Student: The target is the putative Se/S carrier protein-like domain-containing protein from Oceanospirillales.

Target sequence: MKRAFILLNNMRSAIKAEAWCREQSIACEVIPVPRQLSSECGMCLEIDSERADHVQKQLLAAGFSLTLAYL

Starting nanobody sequence: EVQLVESGGGLVQPGGSLRLSCAASGFTSGPVLMAWFRQAPGKEREGVSGIDTSSGSTYYADSVKGRFTISSDNAKNTVYLQMNSLRPEDTAVYYCARFDLVRVSGITKVADEYWGKGTLVTVSS

In silico complex, binder last:
């Protein structure tokens, strides 16, 4: 099963997106960005892969700038 | 020419209703996210509602859930926002936005982002 990650522009945005998801009862976790996705250290939001397309659109419609990636 | 045109704004009393329209022209077909944002004077623009035009899935800010309904008419390339039970805090310029998504090698990102000029909604007694 592939894992799904929401990549945001910076750590502040990742924290805001996590808070927004928790308020909406969306399961999520802030984790280090997997090295397969970036050579730089950073944080991203891991979410349920089966809901990931929906969550990306929720976040976009809420005003977040982000990229969705699967591994 | 690519264009998003909002209409339907105006002055309405608290508890009233308005229906906003966003007509899209010049775009090619494809899966897109259409959304409404609003900006009140002195405040940051905020997301109101969105719709995935291919699946019909809808998204709402908590502040508008149960009062606003987003819908689309794909044959007319138009998205609507039905606003009921309006409150003074809903006063804002409402913008239609379109996000063109692209999926490449397990990555989905916004390839292009388009915004209308906005339509003013004023809720006042």
């Amino acid at each position: 099963m592939k894992r799904a990650f929401i990549l945001l522009n910076n750590m502040r945005s990742a924290i805001k997106a996590e808070a927004w998801c928790r308020e909406q009862s969306i399961a999520c976790e802030v984790i280090p960005v997997p090295r397969q996705l970036s050579s730089e250290c950073g944080m991203c939001l891991e979410i349920d892969s089966e809901r990931a397309d929906h969550v990306q659109k929720q976040l976009l419609a809420a005003g977040f700038s982000l990229t969705l990636a699967y591994l | 020419e690519v264009q998003l045109v909002e209409s339907g704004g105006g002055l309405v009393q608290p508890g009233g209703s308005l229906r906003l329209s966003c007509a899209a022209s010049g775009f090619t077909s494809g899966p897109v996210l259409m959304a409404w944002f609003r900006q009140a004077p002195g405040k940051e623009r905020e997301g109101v509602s969105g719709i995935d035009t291919s699946s019909g899935s809808t998204y709402y800010a908590d502040s508008v859930k149960g009062r606003f309904t987003i819908s689309s008419d794909n044959a007319k390339n138009t998205v609507y926002l039905q606003m009921n039970s309006l409150r003074p805090e809903d006063t804002a310029v409402y913008y239609c936005a379109r996000f063109d998504l692209v999926r490449v090698s397990g990555i989905t990102k916004v390839a292009d982002e388009y915004w209308g000029k906005g339509t003013l909604v004023t809720v006042s007694s």

Tutor: Every structure and binding effect here is predicted by computation, not measured in a laboratory.

Student: If we swap in S55D, numbering sequentially along each chain, does the binder hold onto the target any differently?

Tutor: Not really; the predicted hold is about the same. Binder position 55, in CDR2, makes no lasting target contact as serine or aspartate, so the added charge probably has little to act on. The starting design remains the current lead.

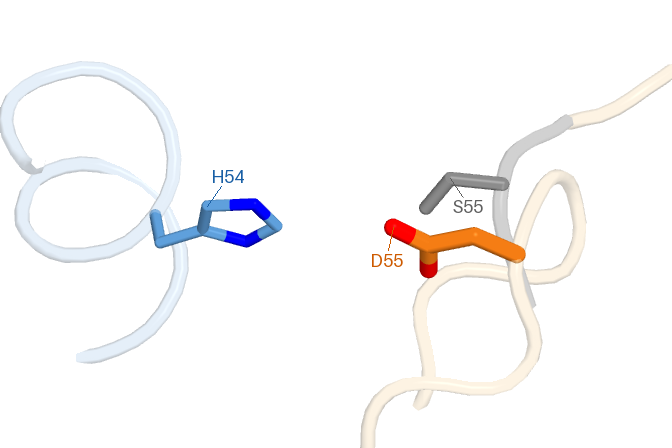
S55D near target His54, with the old side chain in gray, the new one in orange and the target in blue. Each close-up shows one of several predicted models, with close polar atoms joined by dashes; only those that persist from model to model count as bonds in the text.

Student: How would you characterise the effect of S57N+G106V on binding?

Tutor: Favourable: predicted binding improves, and this becomes the current lead. In the binder's CDR3, Val106 keeps glycine's backbone hydrogen bond with target Tyr70 and adds side-chain packing against it. In CDR2, Ser57 grazes target His54, while Asn57 has no consistent partner. The new packing is a plausible cause, but the two mutations are not separated.

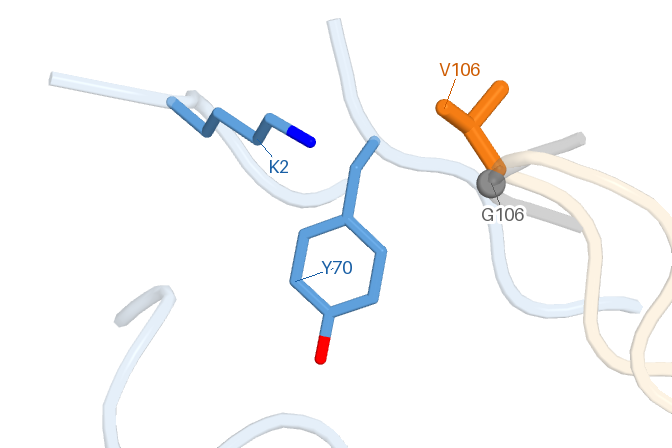
G106V with target Lys2 and Tyr70.

Student: What does G50D+D52V+F99Y do to binding?

Tutor: It severely impairs predicted binding, leaving no reliable pose. In the current lead, binder Asp52 forms a salt bridge with target Lys57, while binder Gly50 and Phe99 brush target Ala61 and Leu60, respectively. Valine cannot keep that bridge, and the other mutations bring polar groups toward a nonpolar stretch of helix. Any of these could contribute.

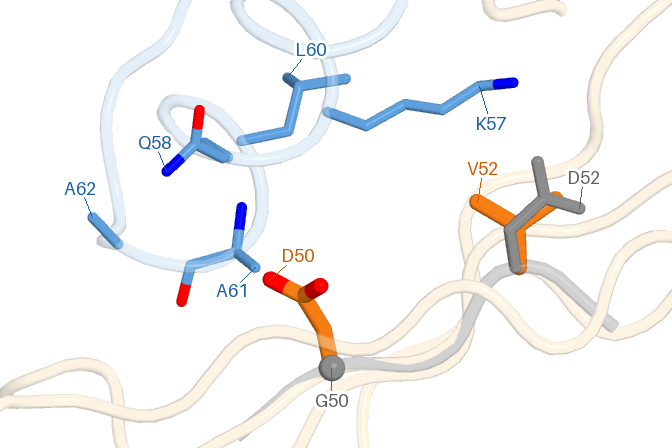
D52V and G50D overlaid on the earlier pose, near target Lys57, Leu60 and Ala61.

Student: Does L33E+Y59L confer improved recognition of the target?

Tutor: No, modelled recognition worsens sharply, and the binder cannot be placed with confidence. Its CDR1 Leu33 normally rests against target Lys57 and Leu60, and its CDR2 Tyr59 spans target His54, Lys57, Gln58 and Ala61. Glutamate may be costly to bury there, and leucine probably covers less of the helix than tyrosine.

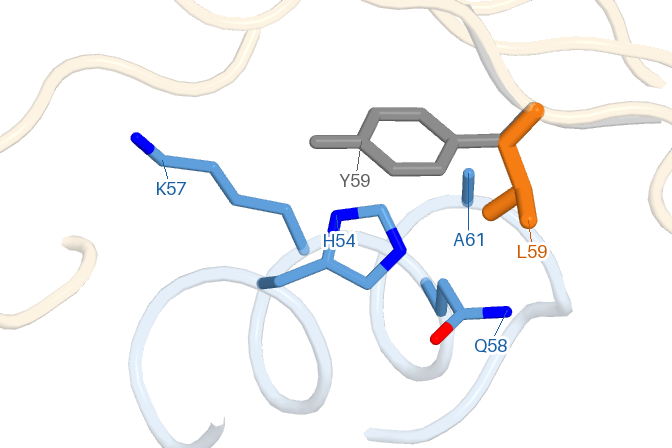
Y59L overlaid on the earlier pose, with target His54, Lys57, Gln58 and Ala61.

Student: What is the expected outcome of Y59H+T108D relative to the current lead?

Tutor: Binding is expected to be greatly impaired, with no dependable pose. Histidine shrinks the binder's ring against the target helix. In CDR3, binder Thr108 lies against target Gln56 and Leu68 and makes backbone hydrogen bonds to them, so aspartate would put a charge beside a leucine. Either change could be responsible.

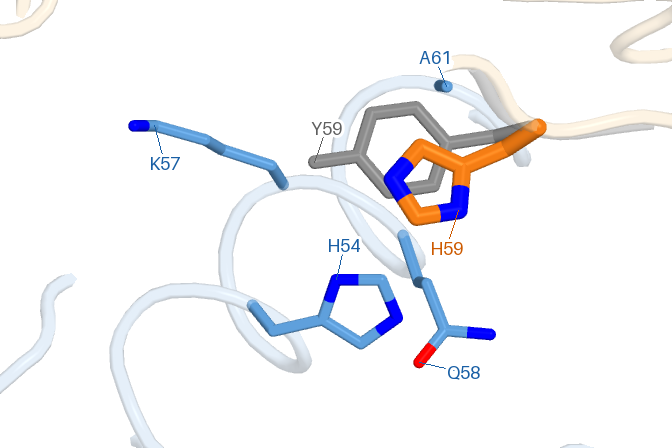
Y59H set on the earlier pose, beside target His54, Lys57, Gln58 and Ala61.

Student: Is Y59D alone likely to gain or lose affinity?

Tutor: It is predicted to lose a great deal, and no convincing complex emerges. This isolates binder position 59. A negative charge near target Lys57 might look attractive, but short aspartate apparently cannot replace the broad surface that tyrosine lays along the helix.

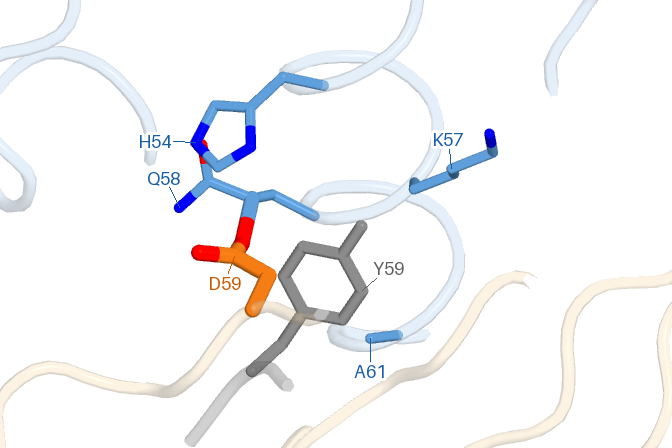
Y59D with target His54, Lys57, Gln58 and Ala61.

Student: If we swap in Y59K+V106R, does the binder hold on any differently?

Tutor: Yes, it loses much of its predicted hold, and its placement becomes uncertain. Binder Lys59 would replace the aromatic ring with a positive charge near target Lys57, while arginine replaces the compact valine against target Tyr70. Losing the binder's tyrosine may be enough, so Arg106 cannot be judged separately.

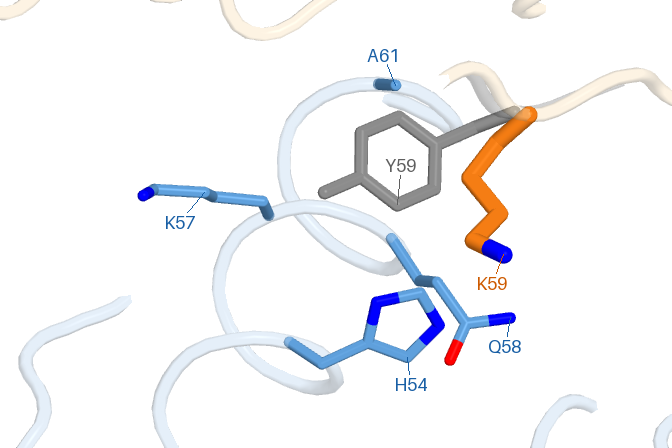
Y59K superimposed on the earlier pose, with target His54, Lys57, Gln58 and Ala61.

Student: Characterise the effect of L33I+G50S+D52V.

Tutor: Unfavourable: computed binding suffers badly, with no trustworthy pose. The binder again gives up Asp52's salt bridge to target Lys57. It also changes the branching of Leu33 beside target Leu60 and adds a side chain where Gly50 skims target Ala61. Both D52V variants fare poorly, which suggests the bridge matters without isolating it.

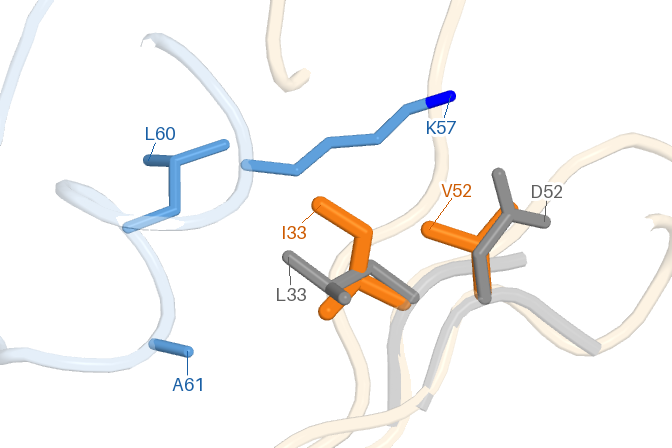
L33I and D52V overlaid on the earlier pose, with target Lys57, Leu60 and Ala61.

Student: Explain what T108V does to binding.

Tutor: It enhances predicted binding and joins S57N+G106V in the current lead. Binder Val108 keeps threonine's packing and backbone hydrogen bonds with target Gln56 and Leu68. Valine has nearly the same shape, with a methyl replacing the hydroxyl, which probably suits the neighbouring leucine better. Binder Arg103 also gains contact with target Tyr70.

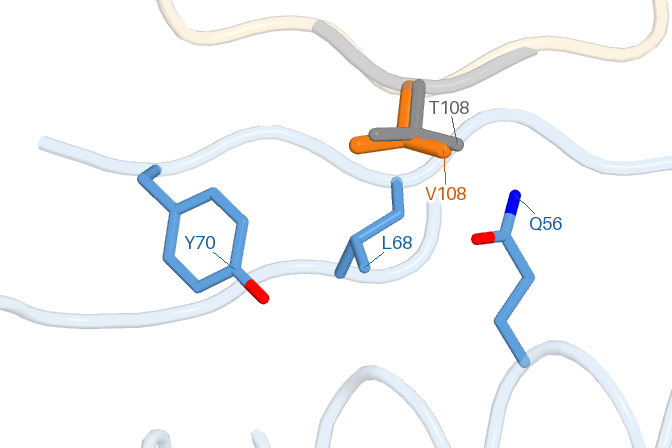
T108V with target Gln56, Leu68 and Tyr70.

Student: Does S29P improve recognition?

Tutor: No; predicted recognition is essentially unaffected, so the current lead stays. Binder position 29, in CDR1, has no persistent target contact before or after. Proline restricts the backbone, but that seems to matter little here.

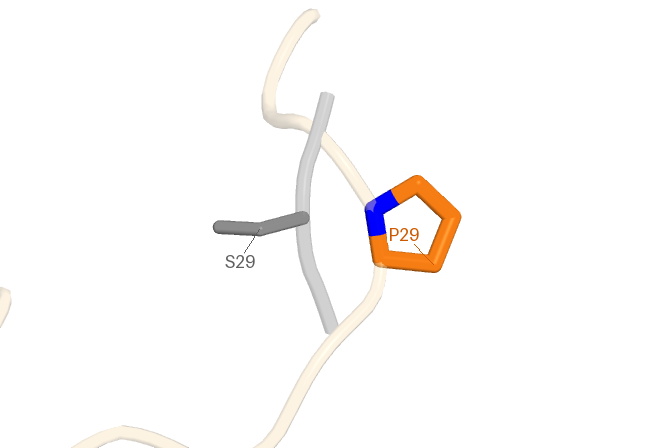
S29P, with no target residue close enough to be drawn.

Student: What should we expect from Y59N+L101R relative to the current lead?

Tutor: Binding is predicted to be heavily impaired, and the pose is unresolved. Asparagine removes the binder's ring from target His54, Lys57 and Gln58. In CDR3, binder Leu101 sits against target Lys57 and Leu60, where arginine could both repel the lysine and spoil nonpolar packing. Their shares of the loss are unknown.

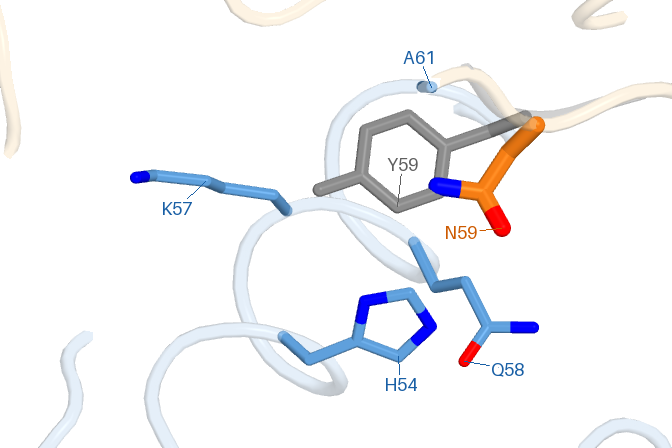
Y59N set on the earlier pose, near target His54, Lys57, Gln58 and Ala61.

Student: Would L33I+L101I+I107T gain or lose affinity?

Tutor: It is expected to lose substantially, with no reliable placement. Binder Leu33 and Leu101 both meet target Lys57 and Leu60, and binder Ile107 contacts target Ala69. Isoleucine branches closer to the backbone than leucine and may fit the helix poorly, while threonine makes position 107 smaller and more polar. Modest substitutions can be costly together.

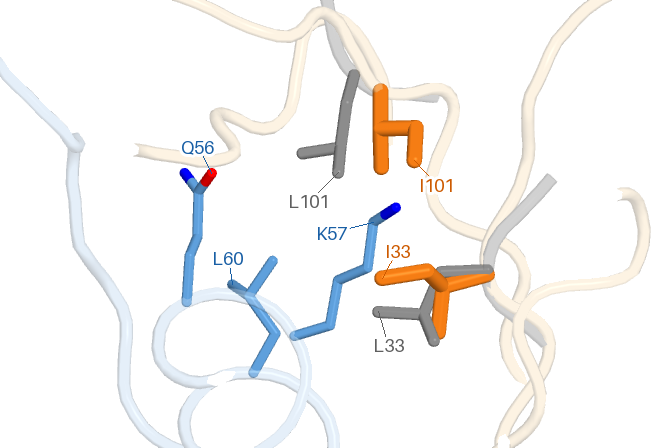
L33I and L101I overlaid on the earlier pose, with target Gln56, Lys57 and Leu60.

Student: With V106E+K109D swapped in, does the hold change?

Tutor: Yes, the modelled hold is far weaker, and the binder adopts a different pose. Its Val106 has packing and a backbone hydrogen bond with target Tyr70, whereas Glu106 merely grazes target Arg51. Binder Lys109 lightly touches target Gln56 and Thr67, whereas Asp109 ends up near the like-charged target Asp53. The two acids may disfavour CDR3's pairing with the target strand.

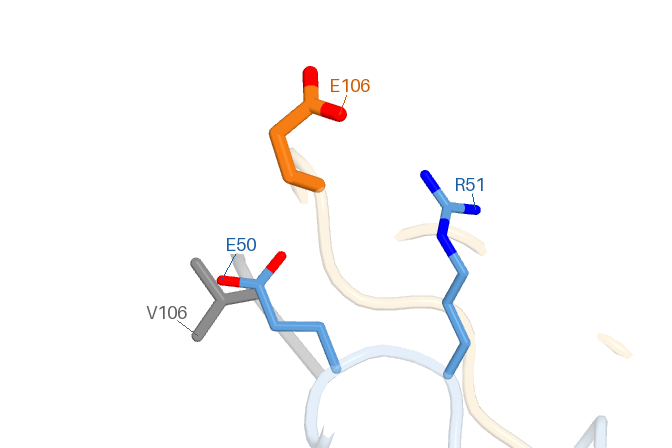
V106E near target Glu50 and Arg51, with the old binder overlaid on the new pose.

Student: How would you characterise V106G+I107R?

Tutor: Strongly unfavourable for predicted binding. Binder residues 106 and 107 leave target Tyr70 and Ala69; Arg107 lies against target Glu50, which Gly106 only brushes. Binder Asp52 and Leu101 also lose their packing with target Lys57. Since Gly106 pairs with the strand in the starting design, arginine is the likelier cause.

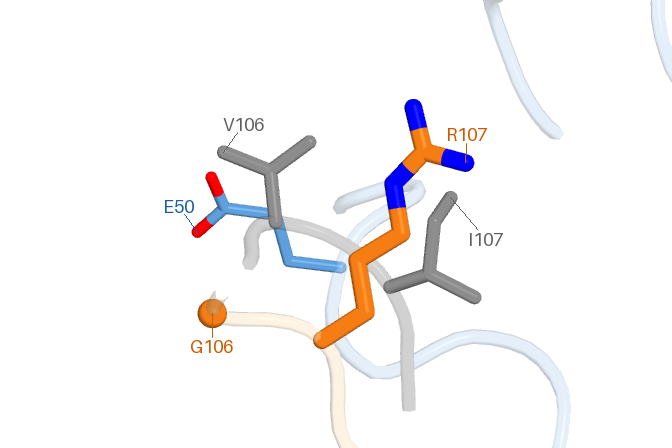
I107R and V106G near target Glu50, with the old binder overlaid on the new pose.

Student: What does L33E+I107F do to binding?

Tutor: It greatly impairs computed binding, and no clear pose results. Glutamate again replaces the binder's leucine beside target Lys57 and Leu60, possibly burying a charge. Phenylalanine may also be too bulky where binder Ile107 meets target Ala69. Neither mutation appears alone, so both explanations are tentative.

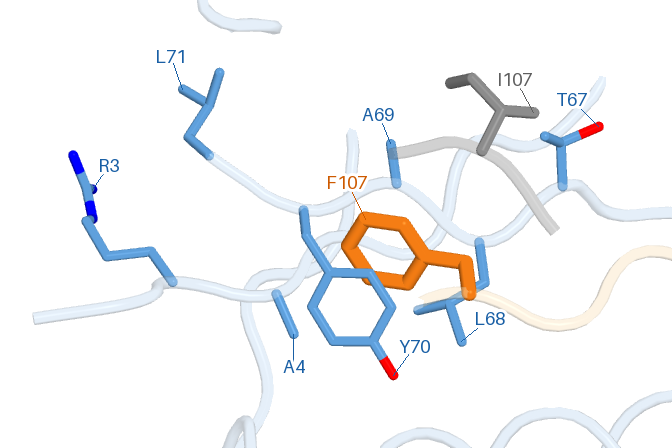
I107F superimposed on the earlier pose, with nearby target residues including Thr67, Ala69 and Tyr70.

Student: Does N57Y+I107M+V108S confer better recognition?

Tutor: No, predicted recognition is far worse, with no settled pose. Binder Ser108 would offer less nonpolar surface to target Leu68, consistent with valine outperforming threonine. However, methionine also alters the contact with target Ala69, and tyrosine adds bulk where binder Asn57 skims target His54, so serine cannot take all the blame.

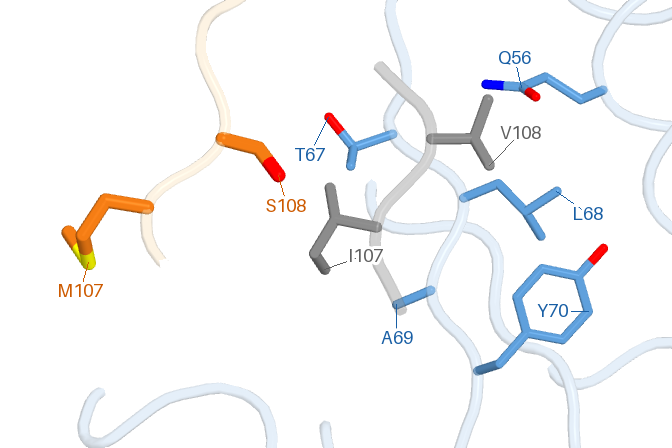
V108S and I107M overlaid on the earlier pose, near target Gln56, Leu68 and Ala69.

Student: What is the expected outcome of P31E+V106G+I107L against the current lead?

Tutor: Binding is expected to improve, making this the current lead. In CDR1, binder Pro31 has no regular partner, but Glu31 lies against target Lys57 and forms a salt bridge with it. Binder Leu107 reaches target Thr67 as well as Ala69. Binder Gly106 gives up packing with target Tyr70 but keeps the backbone hydrogen bond.

Elsewhere, binder Leu33 gains contact with target Ala61, and binder Arg103 trades target Tyr70 for a salt bridge with target Asp53. Two like-charge approaches also disappear: binder Asp52 to target Asp53, and binder Arg103 to target Lys2. The gain belongs to the combination, though it shows that Val106 is dispensable here.

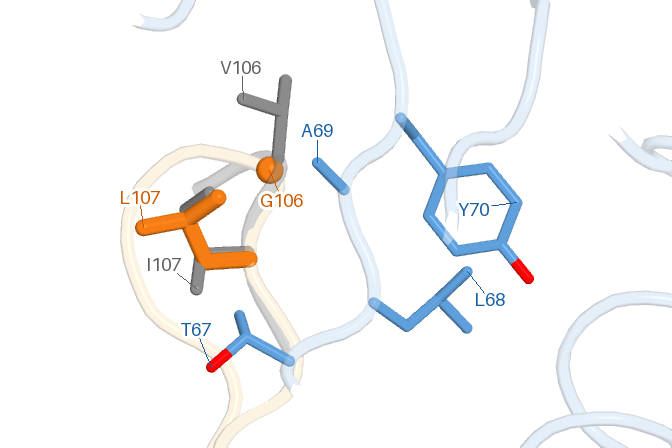
V106G and I107L with target Thr67, Leu68, Ala69 and Tyr70.

Student: Is K109R likely to gain or lose affinity?

Tutor: Likely neither; predicted affinity holds, and the mutation is not carried forward. Binder Lys109 only just reaches target Thr67, while arginine keeps the charge and rests more fully against it. That extra contact apparently adds little.

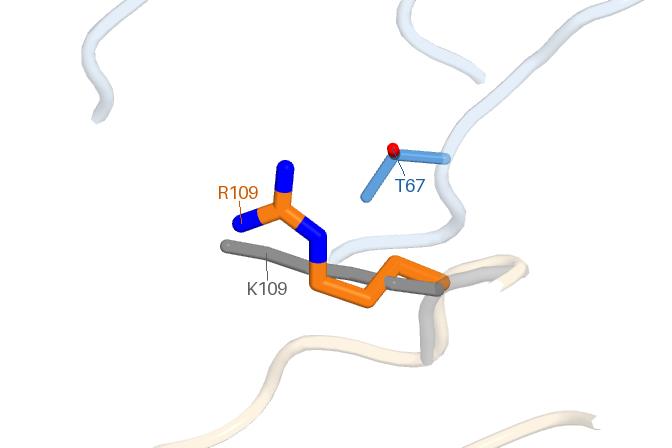
K109R with target Thr67.

Student: Which design comes out best overall?

Tutor: The one carrying P31E+S57N+I107L+T108V, with position 106 back to glycine. It is predicted to bind far better than the start, and its interface is modelled with confidence.

Final sequence: EVQLVESGGGLVQPGGSLRLSCAASGFTSGEVLMAWFRQAPGKEREGVSGIDTSSGNTYYADSVKGRFTISSDNAKNTVYLQMNSLRPEDTAVYYCARFDLVRVSGLVKVADEYWGKGTLVTVSS

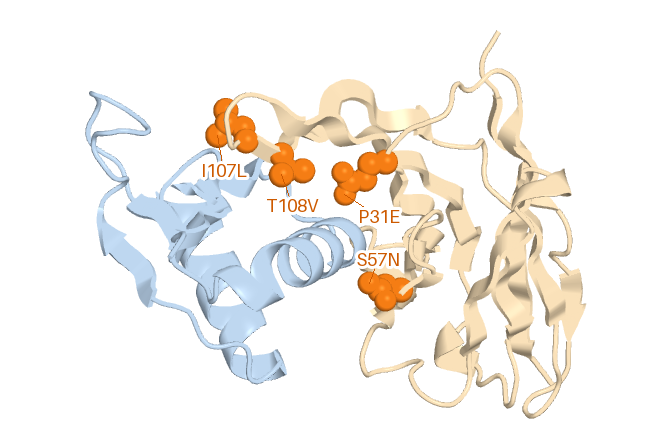
The whole final complex, with the target in pale blue, the binder in pale orange and side chains that differ from the start as orange spheres.

Student: What does this target want from a binder?

Tutor: The predictions favour gripping a helix and a strand together. On the helix, target Lys57 is central: binder Glu31 and Asp52 supply acidic partners, while Leu33, Tyr59 and Leu101 pack around it. Keep the broad aromatic side chain at binder position 59, since every variant replacing it fares far worse, although only Y59D does so alone. Binder Phe37 and Val110 add nonpolar contacts with target Ala61 and Leu60, and binder Arg103 pairs with target Asp53.

Along the strand, the predictions favour CDR3 backbone hydrogen bonds to target Leu68 and Tyr70, supported by glycine or valine at binder position 106, an aliphatic residue such as leucine at 107, and valine at 108, the one gain traced to a single mutation.

They disfavour variants that put charges at binder positions 33, 59, 101 or 106 through 108, remove Asp52, or turn the helix-facing leucines into isoleucines, though most of that evidence comes from combined mutations. Charge appears to suit places where it adds a salt bridge while leaving the nonpolar packing intact.